The surface of the target that the binder covers is a patch of β-strands with loops along its edge. Its middle is mostly greasy, built from aliphatic side chains, an aromatic and a pair of cysteines. Around that lie threonines and asparagines that can hydrogen-bond, and a few charged side chains of both signs. A good partner has to match all three characters, each in its place. The target is a CHRD domain-containing protein from Croceibacterium, and the binder is a minibinder of 78 residues. Every structure and every binding outcome described here is a computed prediction; nothing has been measured.

Target sequence: MHTTIKGAAFALSTFAVAAAASAQEAANPYVSDDAVIFATLDIGGSGNFTGVIDRETNRMCYILNAAAVDKPTAAHIHSGGPGESGPPVVPLETPADGASGACVTLKADVARALVENPGGYYVNVHNAAYPNGRARAQLRG

Starting binder sequence: RPRGEVNVSLLEEPEGSAILSLTQSDGRRGAFKLPSVGLTNAQLAAKFRARLEAYFAENDVPEAEQREALRQLREALR

Backbone model:
Amino acid sequence: MHTTIKGAAFALSTFAVAAAASAQEAANPYVSDDAVIFATLDIGGSGNFTGVIDRETNRMCYILNAAAVDKPTAAHIHSGGPGESGPPVVPLETPADGASGACVTLKADVARALVENPGGYYVNVHNAAYPNGRARAQLRG
Amino acid sequence: RPRGEVNVSLLEEPEGSAILSLTQSDGRRGAFKLPSVGLTNAQLAAKFRARLEAYFAENDVPEAEQREALRQLREALR
């Protein structure tokens, strides 16, 4: 099954606030149990990551825009603070056509860490020329 | 800082959620998630438009950027 990513004519899109309750049930229809994490990649101004994590289910839906990385071979979220390197903790779909996106269920400890300490983790996009990473950014909330 | 382009990106998962990511020209970011099961593209677009309009008002987004973001949303869900 394809996850469809869509956008404007040359800005490839790629594809609720679920108020914590439906509008008719919510006292605060804009309150969400979701946490949002972001990164801006260090390779060109258009590279970015957006993740939306459902705290109850640990499901993250994300969009990774990385069109500035030529021929990417892999992408991950890694453990590690600024200037540090660490193991991958979330495999991301490779942004082969400039972008990728999916929804994945995270391990509970990973989901909690990303919500509570996003700055201890970074997005990394690899290609053959830069197997340790072509583009990197620390996550933030 | 030089302004970038407004970007709307959308992920639709067949099993039930869609997310929209907004990048503003000044680098500020917004993100929204909606249940999408059983919705037509027009219905989903209308729901994301409402979220974007609330975000634009809360964040004083310039009117030209609002129009461009809404144009990109319409194209993504056409």
């Amino acid at each position: 099954m394809h996850t469809t990513i869509k956008g404007a004519a040359f800005a490839l899109s790629t594809f609720a606030v679920a108020a914590a309750a439906s509008a008719q049930e919510a006292a605060n229809p804009y309150v969400s149990d979701d946490a949002v994490i972001f990164a801006t990649l260090d390779i060109g101004g258009s590279g970015n990551f957006t993740g939306v994590i459902d705290r109850e289910t640990n499901r993250m839906c994300y969009i990774l825009n990385a069109a500035a990385v030529d021929k990417p071979t892999a992408a991950h979220i890694h453990s590690g603070g600024p200037g540090e390197s660490g193991p991958p903790v979330v495999p991301l779909e490779t942004p082969a056509d400039g972008a990728s996106g999916a929804c994945v269920t995270l391990k509970a400890d990973v989901a909690r860490a990303l919500v509570e300490n996003p700055g201890g983790y970074y997005v990394n996009v690899h290609n053959a020329a830069y197997p340790n990473g072509r583009a990197r950014a620390q996550l933030r909330g | 800082r030089p302004r970038g382009e407004v970007n709307v990106s959308l992920l639709e998962e067949p099993e039930g959620s869609a997310i929209l990511s907004l990048t503003q020209s000044d680098g500020r970011r917004g993100a929204f998630k909606l249940p999408s099961v059983g919705l037509t593209n027009a219905q989903l677009a209308a729901k994301f438009r409402a979220r974007l309009e609330a975000y634009f008002a809360e964040n004083d987004v310039p009117e030209a950027e609002q129009r461009e973001a809404l144009r990109q949303l319409r194209e993504a869900l056409r």

In the starting design, binder strands 1, 2 and 3 do most of the work. On strand 1, L11 sits against target T3, I63, G101 and A102, S9 hydrogen-bonds to target N65, and E13 forms a salt bridge with target R59. On strand 2, I19 rests on target V52, C61, Y62 and I63, and S21 hydrogen-bonds to target T50. On strand 3, R29 reaches several target residues but lies near target R140, a like charge, while K33 pairs with target D34. This design is the first running best, and each variant is compared with the running best of its moment.

The first variant carries the mutations E5→L and S21→N. Per the model, the pair probably lowers affinity for the target by a wide margin, so the running best stays. Binder residue 5 is in a loop and has no lasting contact with the target before or after. On strand 2, N21 keeps both the hydrogen bond and the packing that S21 has with target T50. The binder settles in a different pose, but the listed contacts do not say why the prediction falls so far.

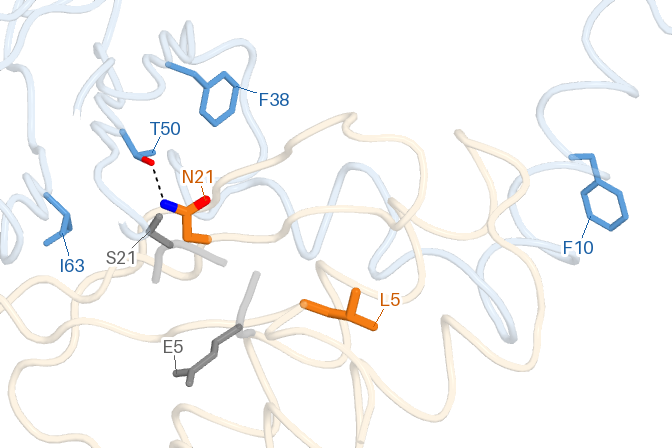
Close-up of S21→N and E5→L, old side chains gray, new ones orange and target residues F10, F38, T50 and I63 blue. In every panel, a dashed line is a polar contact in that particular model; the description keeps to bonds found in a majority of the models.

The next variant combines N7→E, L11→E and S21→T. Together the mutations appear strongly detrimental to predicted binding, and none is kept. In the running best, N7 only grazes the target, L11 packs against target T3, I63, G101 and A102, and S21 bonds to target T50. The variant has no pose the model is sure of, so its new contacts cannot be read. A likely contributor is L11→E, which puts a charge where a greasy side chain was buried against the target, though the three changes are not separated.

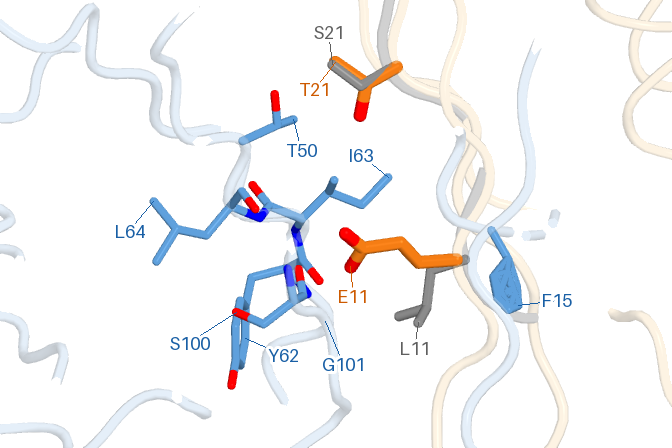
Close-up of L11→E and S21→T, with the variant laid onto the earlier pose, near target residues F15, T50, Y62, I63, L64, S100 and G101.

Now E5→N, S9→T and S21→N come together. They leave the binder's predicted hold on the target much looser than in the running best, which is unchanged. S9, on strand 1, packs on target I63 and hydrogen-bonds to target N65; S21 serves target T50 from strand 2. Again the model commits to no reliable placement. Threonine and asparagine can both still hydrogen-bond, so chemistry alone does not explain the size of the drop.

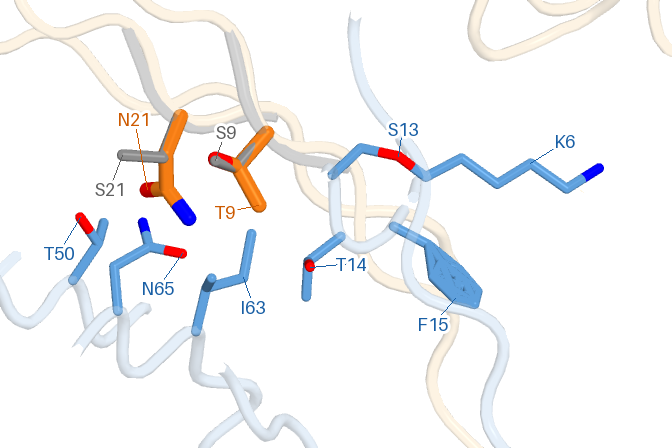
Close-up of S9→T and S21→N, with the variant laid onto the earlier pose, near target residues K6, S13, T14, F15, T50, I63 and N65.

The following variant has G30→A on strand 3 and E75→A on helix 2. Per the model, the pair probably boosts affinity for the target, and both mutations enter the running best. The contacts offer little explanation: residue 30 merely brushes target F38 before and after, and residue 75 does not meet the target at all. The pose shifts a little. Alanine is less flexible than glycine, which may steady the strand, but the two mutations are not tested apart.

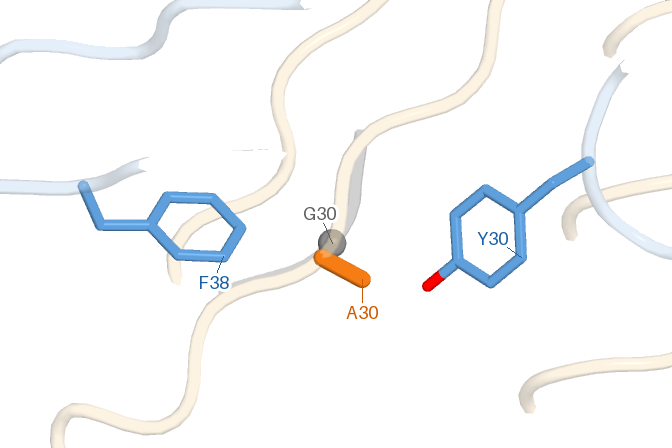
Close-up of G30→A, with target residues Y30 and F38.

A single mutation follows, A54→E on helix 1. It appears inconsequential for predicted binding, and the running best keeps A54. Neither the alanine nor the glutamate holds a steady contact with the target, which fits the flat result.

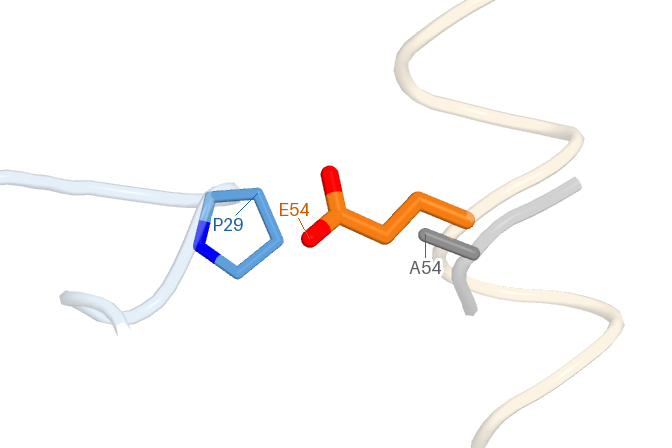
Close-up of A54→E, with target residue P29.

Next is A30→P, at the strand 3 position that has just become alanine. It leaves the predicted hold of the binder on the target far looser than in the running best, so A30 stays. The light touch on target F38 disappears and the pose shifts. The damage also spreads to neighbors, as I19 loses its packing on target Y62 and I63. Proline has no backbone NH to give to a β-sheet, so a disturbed strand is a reasonable inference.

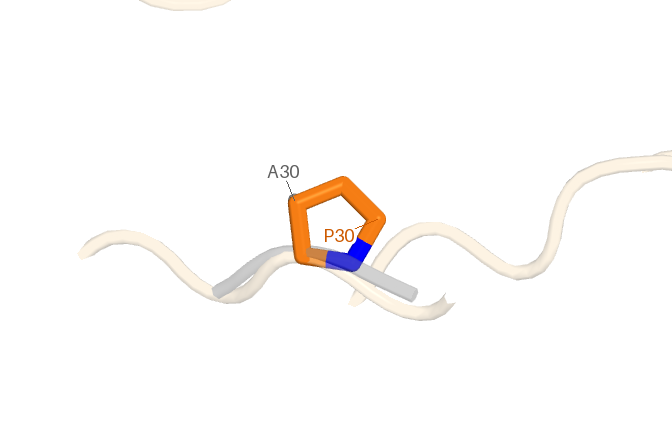
Close-up of A30→P, with the old binder laid onto the new pose and no target residue near enough to be drawn.

The next variant pairs N7→V with L10→W, both on strand 1. Per the model, the pair probably lowers affinity for the target, and the running best stands. N7 lies lightly against target N65, while V7 lies lightly against target S46 instead. Residue 10 barely meets target I63, whether leucine or tryptophan. The pose shifts. Valine cannot offer its side chain to a polar neighbor as asparagine can, which may matter here, but the effect of the tryptophan is not separated.

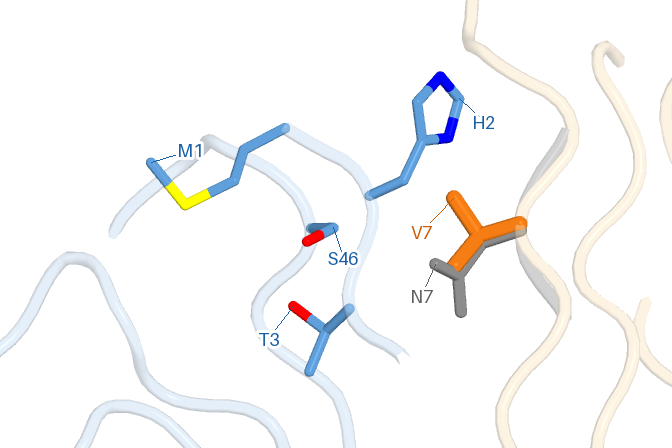
Close-up of N7→V, with the old binder laid onto the new pose, near target residues M1, H2, T3 and S46.

Then comes E13→R, alone, on strand 1. It appears strongly detrimental to predicted binding and is not kept. E13 forms a salt bridge with target R59 and packs on target C103; R13 keeps neither. Binder E15 picks up a salt bridge with R59, yet the prediction still falls. The likely reason is charge: an arginine is placed where the target already presents one.

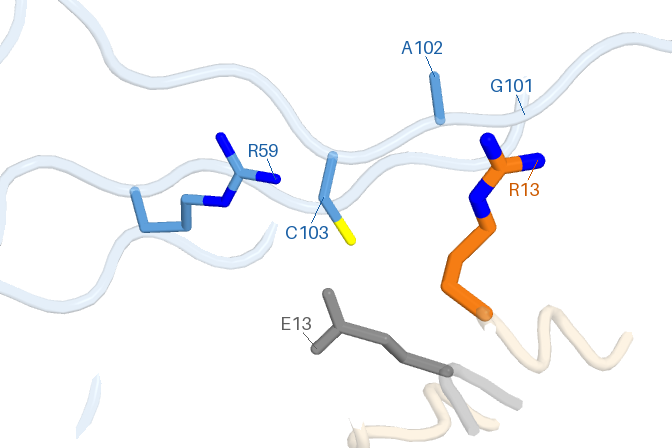
Close-up of E13→R, with target residues R59, G101, A102 and C103.

Another single mutation is I19→A, on strand 2. It leaves the predicted hold on the target far looser than in the running best, which keeps I19. The isoleucine packs on target V52, C61, Y62 and I63, the greasy middle of the patch. With alanine, no trustworthy pose emerges. The small side chain probably leaves much of that surface unfilled.

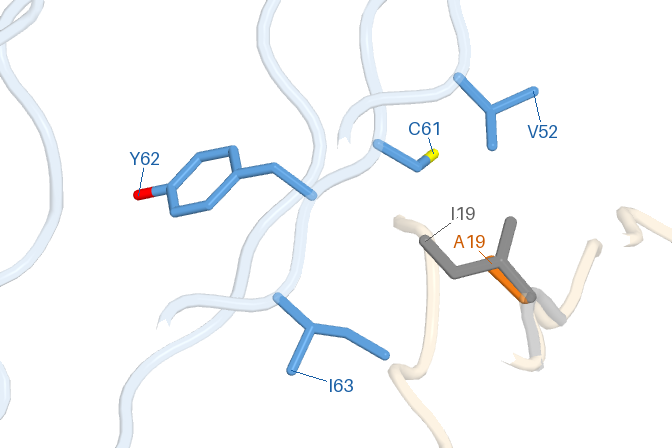
Close-up of I19→A, with the variant laid onto the earlier pose, near target residues V52, C61, Y62 and I63.

The next variant joins F32→H on strand 3 with R51→M on helix 1. Per the model, the two together probably lower affinity for the target by a large amount, and neither is carried forward. Residue 32 has no steady contact in either form. M51 actually gains packing on target Y30, where R51 only skims target N28. The pose shifts, and the contacts at these two positions do not account for the loss.

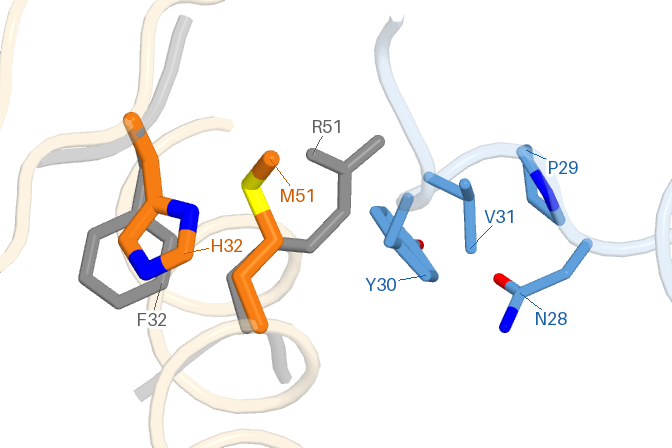
Close-up of R51→M and F32→H, with target residues N28, P29, Y30 and V31.

Three mutations arrive together next: R29→Q on strand 3, and A50→E and A54→E on helix 1. The set appears beneficial to predicted binding, and all three join the running best. R29 packs on target F38 and N48, and its side chain hydrogen-bonds to target T50 and to the backbone of target A39 and F49, all with target R140 close by. Q29 still packs on F38 and bonds to the backbone of F49, and now bonds to the side chains of T40 and R140. Swapping a like charge for a neutral polar group plausibly helps. E50 has no steady contact and E54 just touches target Y30, but their share of the gain is unknown.

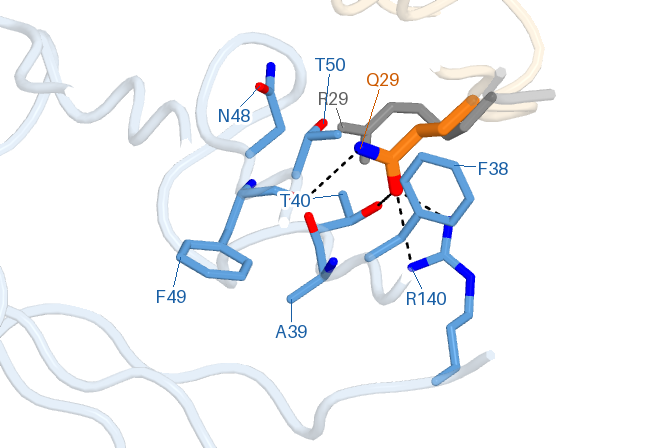
Close-up of R29→Q, with target residues F38, A39, T40, N48, F49, T50 and R140.

The variant that follows changes only E13→T. It leaves the binder's predicted hold on the target tighter than in the running best, and T13 is carried forward. The salt bridge from residue 13 to target R59 is gone, but T13 packs on target C61 and C103, P14 also packs on C103, and E15 takes over the salt bridge with R59. A small, neutral side chain seems to suit this spot. E15 made the same salt bridge beside R13, so that bridge alone does not explain the gain.

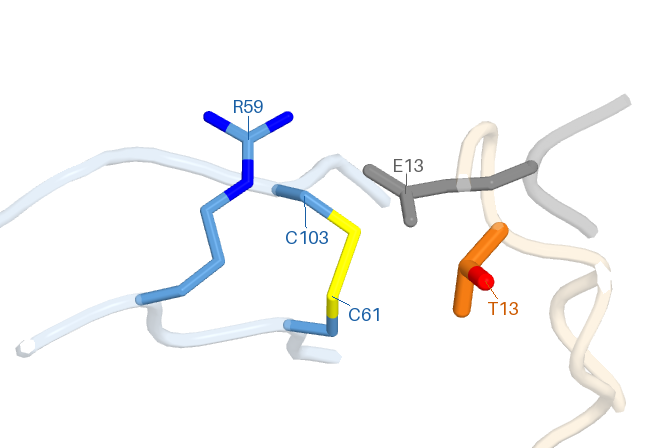
Close-up of E13→T, with target residues R59, C61 and C103.

P2→H in the N-terminal loop and Q29→V on strand 3 make up the next variant. Per the model, the pair probably lowers affinity for the target sharply, and the running best keeps P2 and Q29. Residue 2 has no lasting contact in either form. V29 still packs on target F38, but every hydrogen bond from the Q29 side chain is lost: to T40, to R140 and to the backbone of A39 and F49. Valine's side chain cannot hydrogen-bond, which is the likeliest reason, though the pose also shifts and neighboring contacts go.

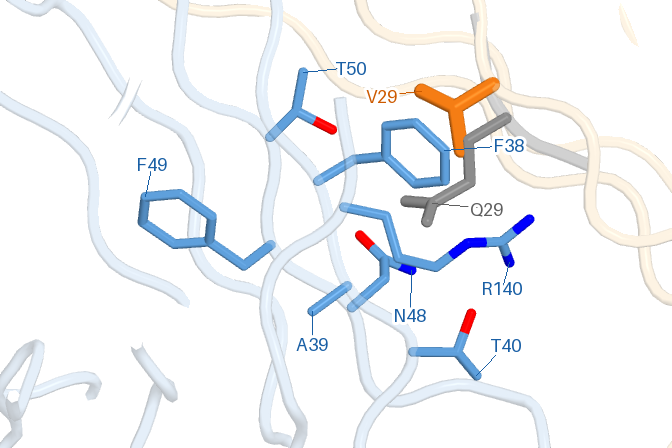
Close-up of Q29→V, with target residues F38, A39, T40, N48, F49, T50 and R140.

K33→F on strand 3 and Y55→I on helix 1 are tested together. They appear strongly detrimental to predicted binding, and neither is kept. K33 forms a salt bridge with target D34, packs on target V31 and shares a backbone hydrogen bond with target Y30; Y55 packs on Y30. The model finds no dependable pose for the variant. Phenylalanine cannot answer the negative charge of D34, a probable part of the loss.

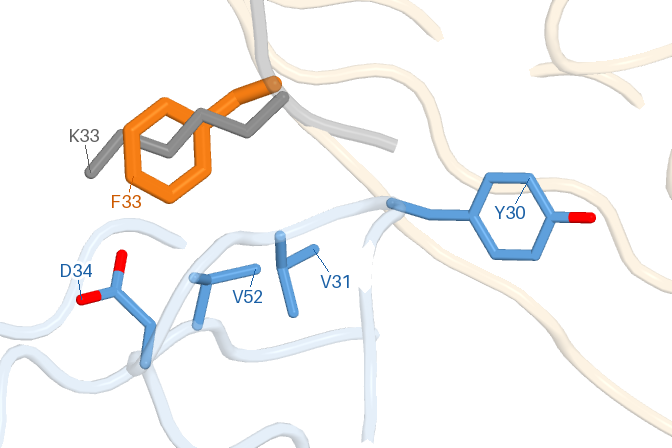
Close-up of K33→F, with the variant laid onto the earlier pose, near target residues Y30, V31, D34 and V52.

Position 30 returns with A30→I. This mutation leaves the predicted hold on the target about as it was in the running best, and A30 is retained. I30 packs on target N28 and Y30, where the alanine only brushes F38, but Q29 loses its hydrogen bond to the backbone of target A39. Gain and loss may simply offset each other.

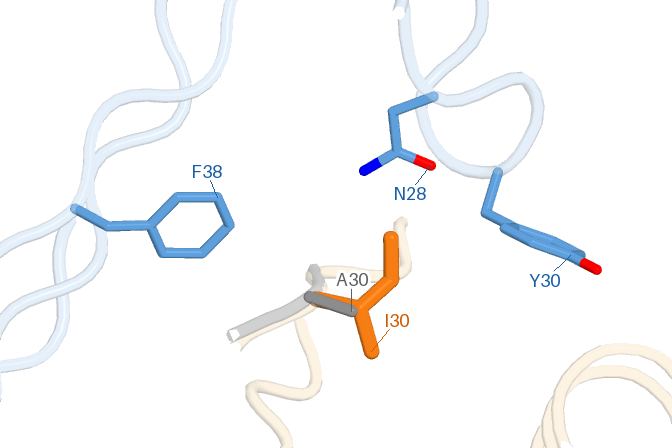
Close-up of A30→I, with target residues N28, Y30 and F38.

The next variant holds R3→L in the N-terminal loop, with S9→I and L11→F on strand 1. Per the model, the three together probably lower affinity for the target greatly, and none is adopted. L3 makes only slight contact with target A16. I9 packs on target I63 and N65 but gives up the hydrogen bond to N65. F11 still packs on I63, G101 and A102, yet loses C61. The pose shifts, and Q29 drops its bonds to the backbone of A39 and F49. The bulkier side chains may fit this strand poorly, though no single change can be blamed.

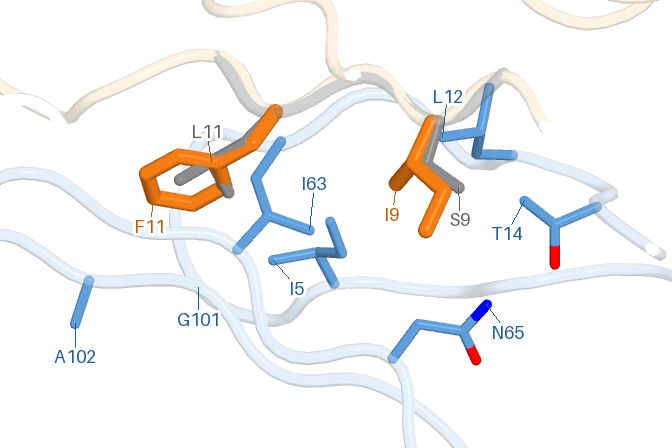
Close-up of L11→F and S9→I, with the old binder laid onto the new pose, near target residues I5, L12, T14, I63, N65, G101 and A102.

I19→V is a small change, made alone on strand 2. It appears detrimental to predicted binding, and I19 stays. In the running best I19 packs on target V52 and C61; V19 reaches only V52. The pose shifts, and strand 3 loses the Q29 bond to the backbone of A39 and the K33 backbone bond with Y30. Valine is one carbon shorter, so a slightly underfilled contact is a fair inference.

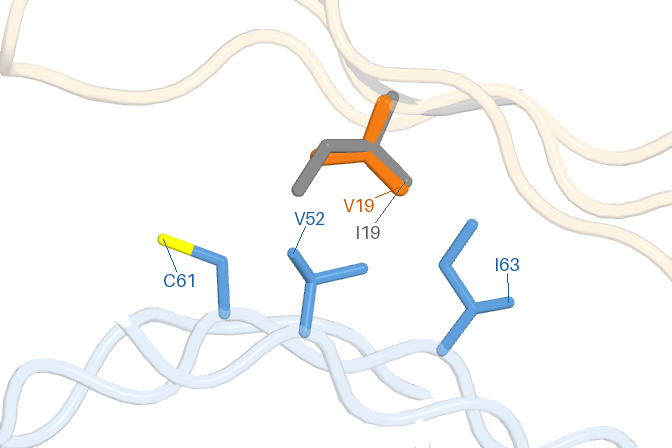
Close-up of I19→V, with target residues V52, C61 and I63.

The next variant combines N7→E, L11→Q and F32→W. The mutations leave the predicted hold on the target much looser than in the running best, which does not change. N7 hydrogen-bonds to target N65, and E7 makes no steady contact. L11 packs on target C61, I63, G101 and A102; Q11 keeps only I63 and adds a bond to N65. F32 packs on target Y30, and W32 does not. S9 also loses its contacts with I63 and N65. Putting a polar side chain at position 11 probably costs greasy packing, but the three effects remain mixed.

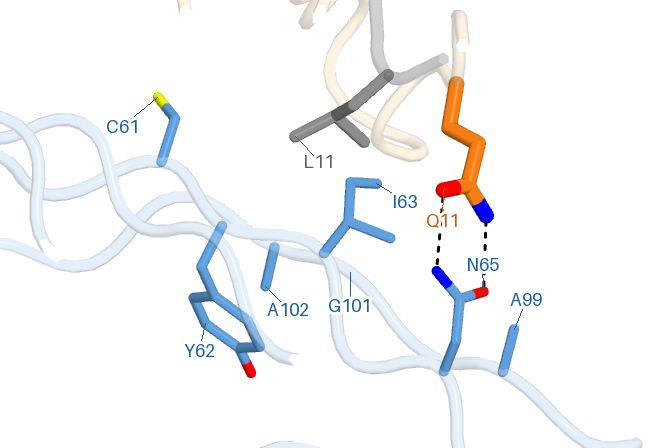
Close-up of L11→Q, with target residues C61, Y62, I63, N65, A99, G101 and A102.

The next variant pairs E15→P, in the loop after strand 1, with F32→Y on strand 3. Per the model, the pair probably lowers affinity for the target, and E15 and F32 remain. E15 holds a salt bridge with target R59, while P15 hardly reaches it; the backbone of P14 gains a hydrogen bond to R59 in partial exchange. Y32 loses the packing on target Y30 that F32 has. Proline carries no charge to pair with R59, a likely contributor alongside the change at 32.

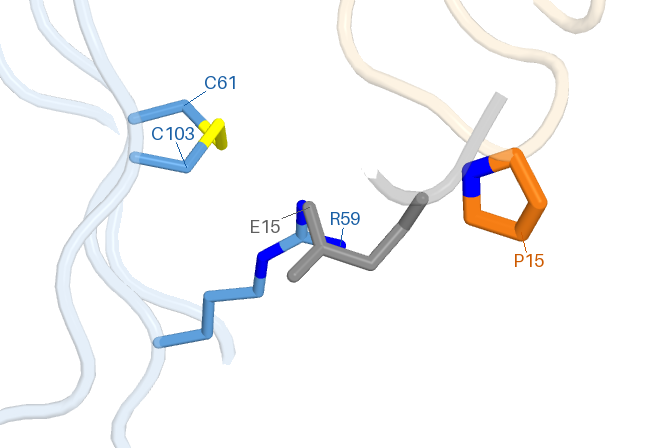
Close-up of E15→P, with target residues R59, C61 and C103.

The overall best is therefore the variant that introduced E13→T, which also carries R29→Q, G30→A, A50→E, A54→E and E75→A. It is predicted to bind far better than the starting design.

Final binder sequence: RPRGEVNVSLLETPEGSAILSLTQSDGRQAAFKLPSVGLTNAQLAAKFRERLEEYFAENDVPEAEQREALRQLRAALR

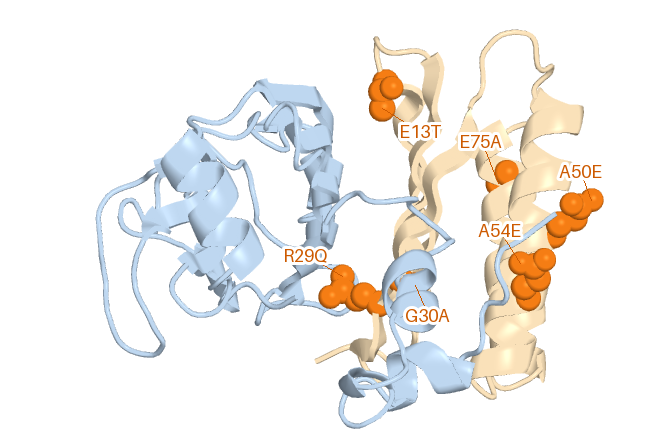
The whole final complex, target pale blue and binder pale orange, with the side chains that differ from the start as orange spheres.

What does this target want from a binder? The predictions favor a greasy center with polar and charged groups around it. Position 19 gives the clearest lesson: isoleucine is preferred over both valine and alanine, each tested alone, against target V52 and C61. Position 11 seems to want leucine facing C61, I63, G101 and A102; glutamate, glutamine and phenylalanine all come with losses, though always in company. Position 13 favors a small, neutral threonine near C61 and C103, over glutamate and clearly over arginine, leaving E15 to pair with target R59.

On strand 3, position 29 favors a side chain that hydrogen-bonds without positive charge, since target R140 is close; glutamine fits, with the caution that it arrived with other mutations. K33 suits target D34, and F32 suits Y30, but their replacements were never tested alone. Position 30 accepts alanine or isoleucine, and proline there is best avoided. N7 and S9, near target N65, and S21, at T50, are safest left as they are, although no variant isolates them. In short, the predictions favor filling the greasy middle fully, keeping hydrogen bonds along strand 3, and avoiding positive charge beside R59 and R140.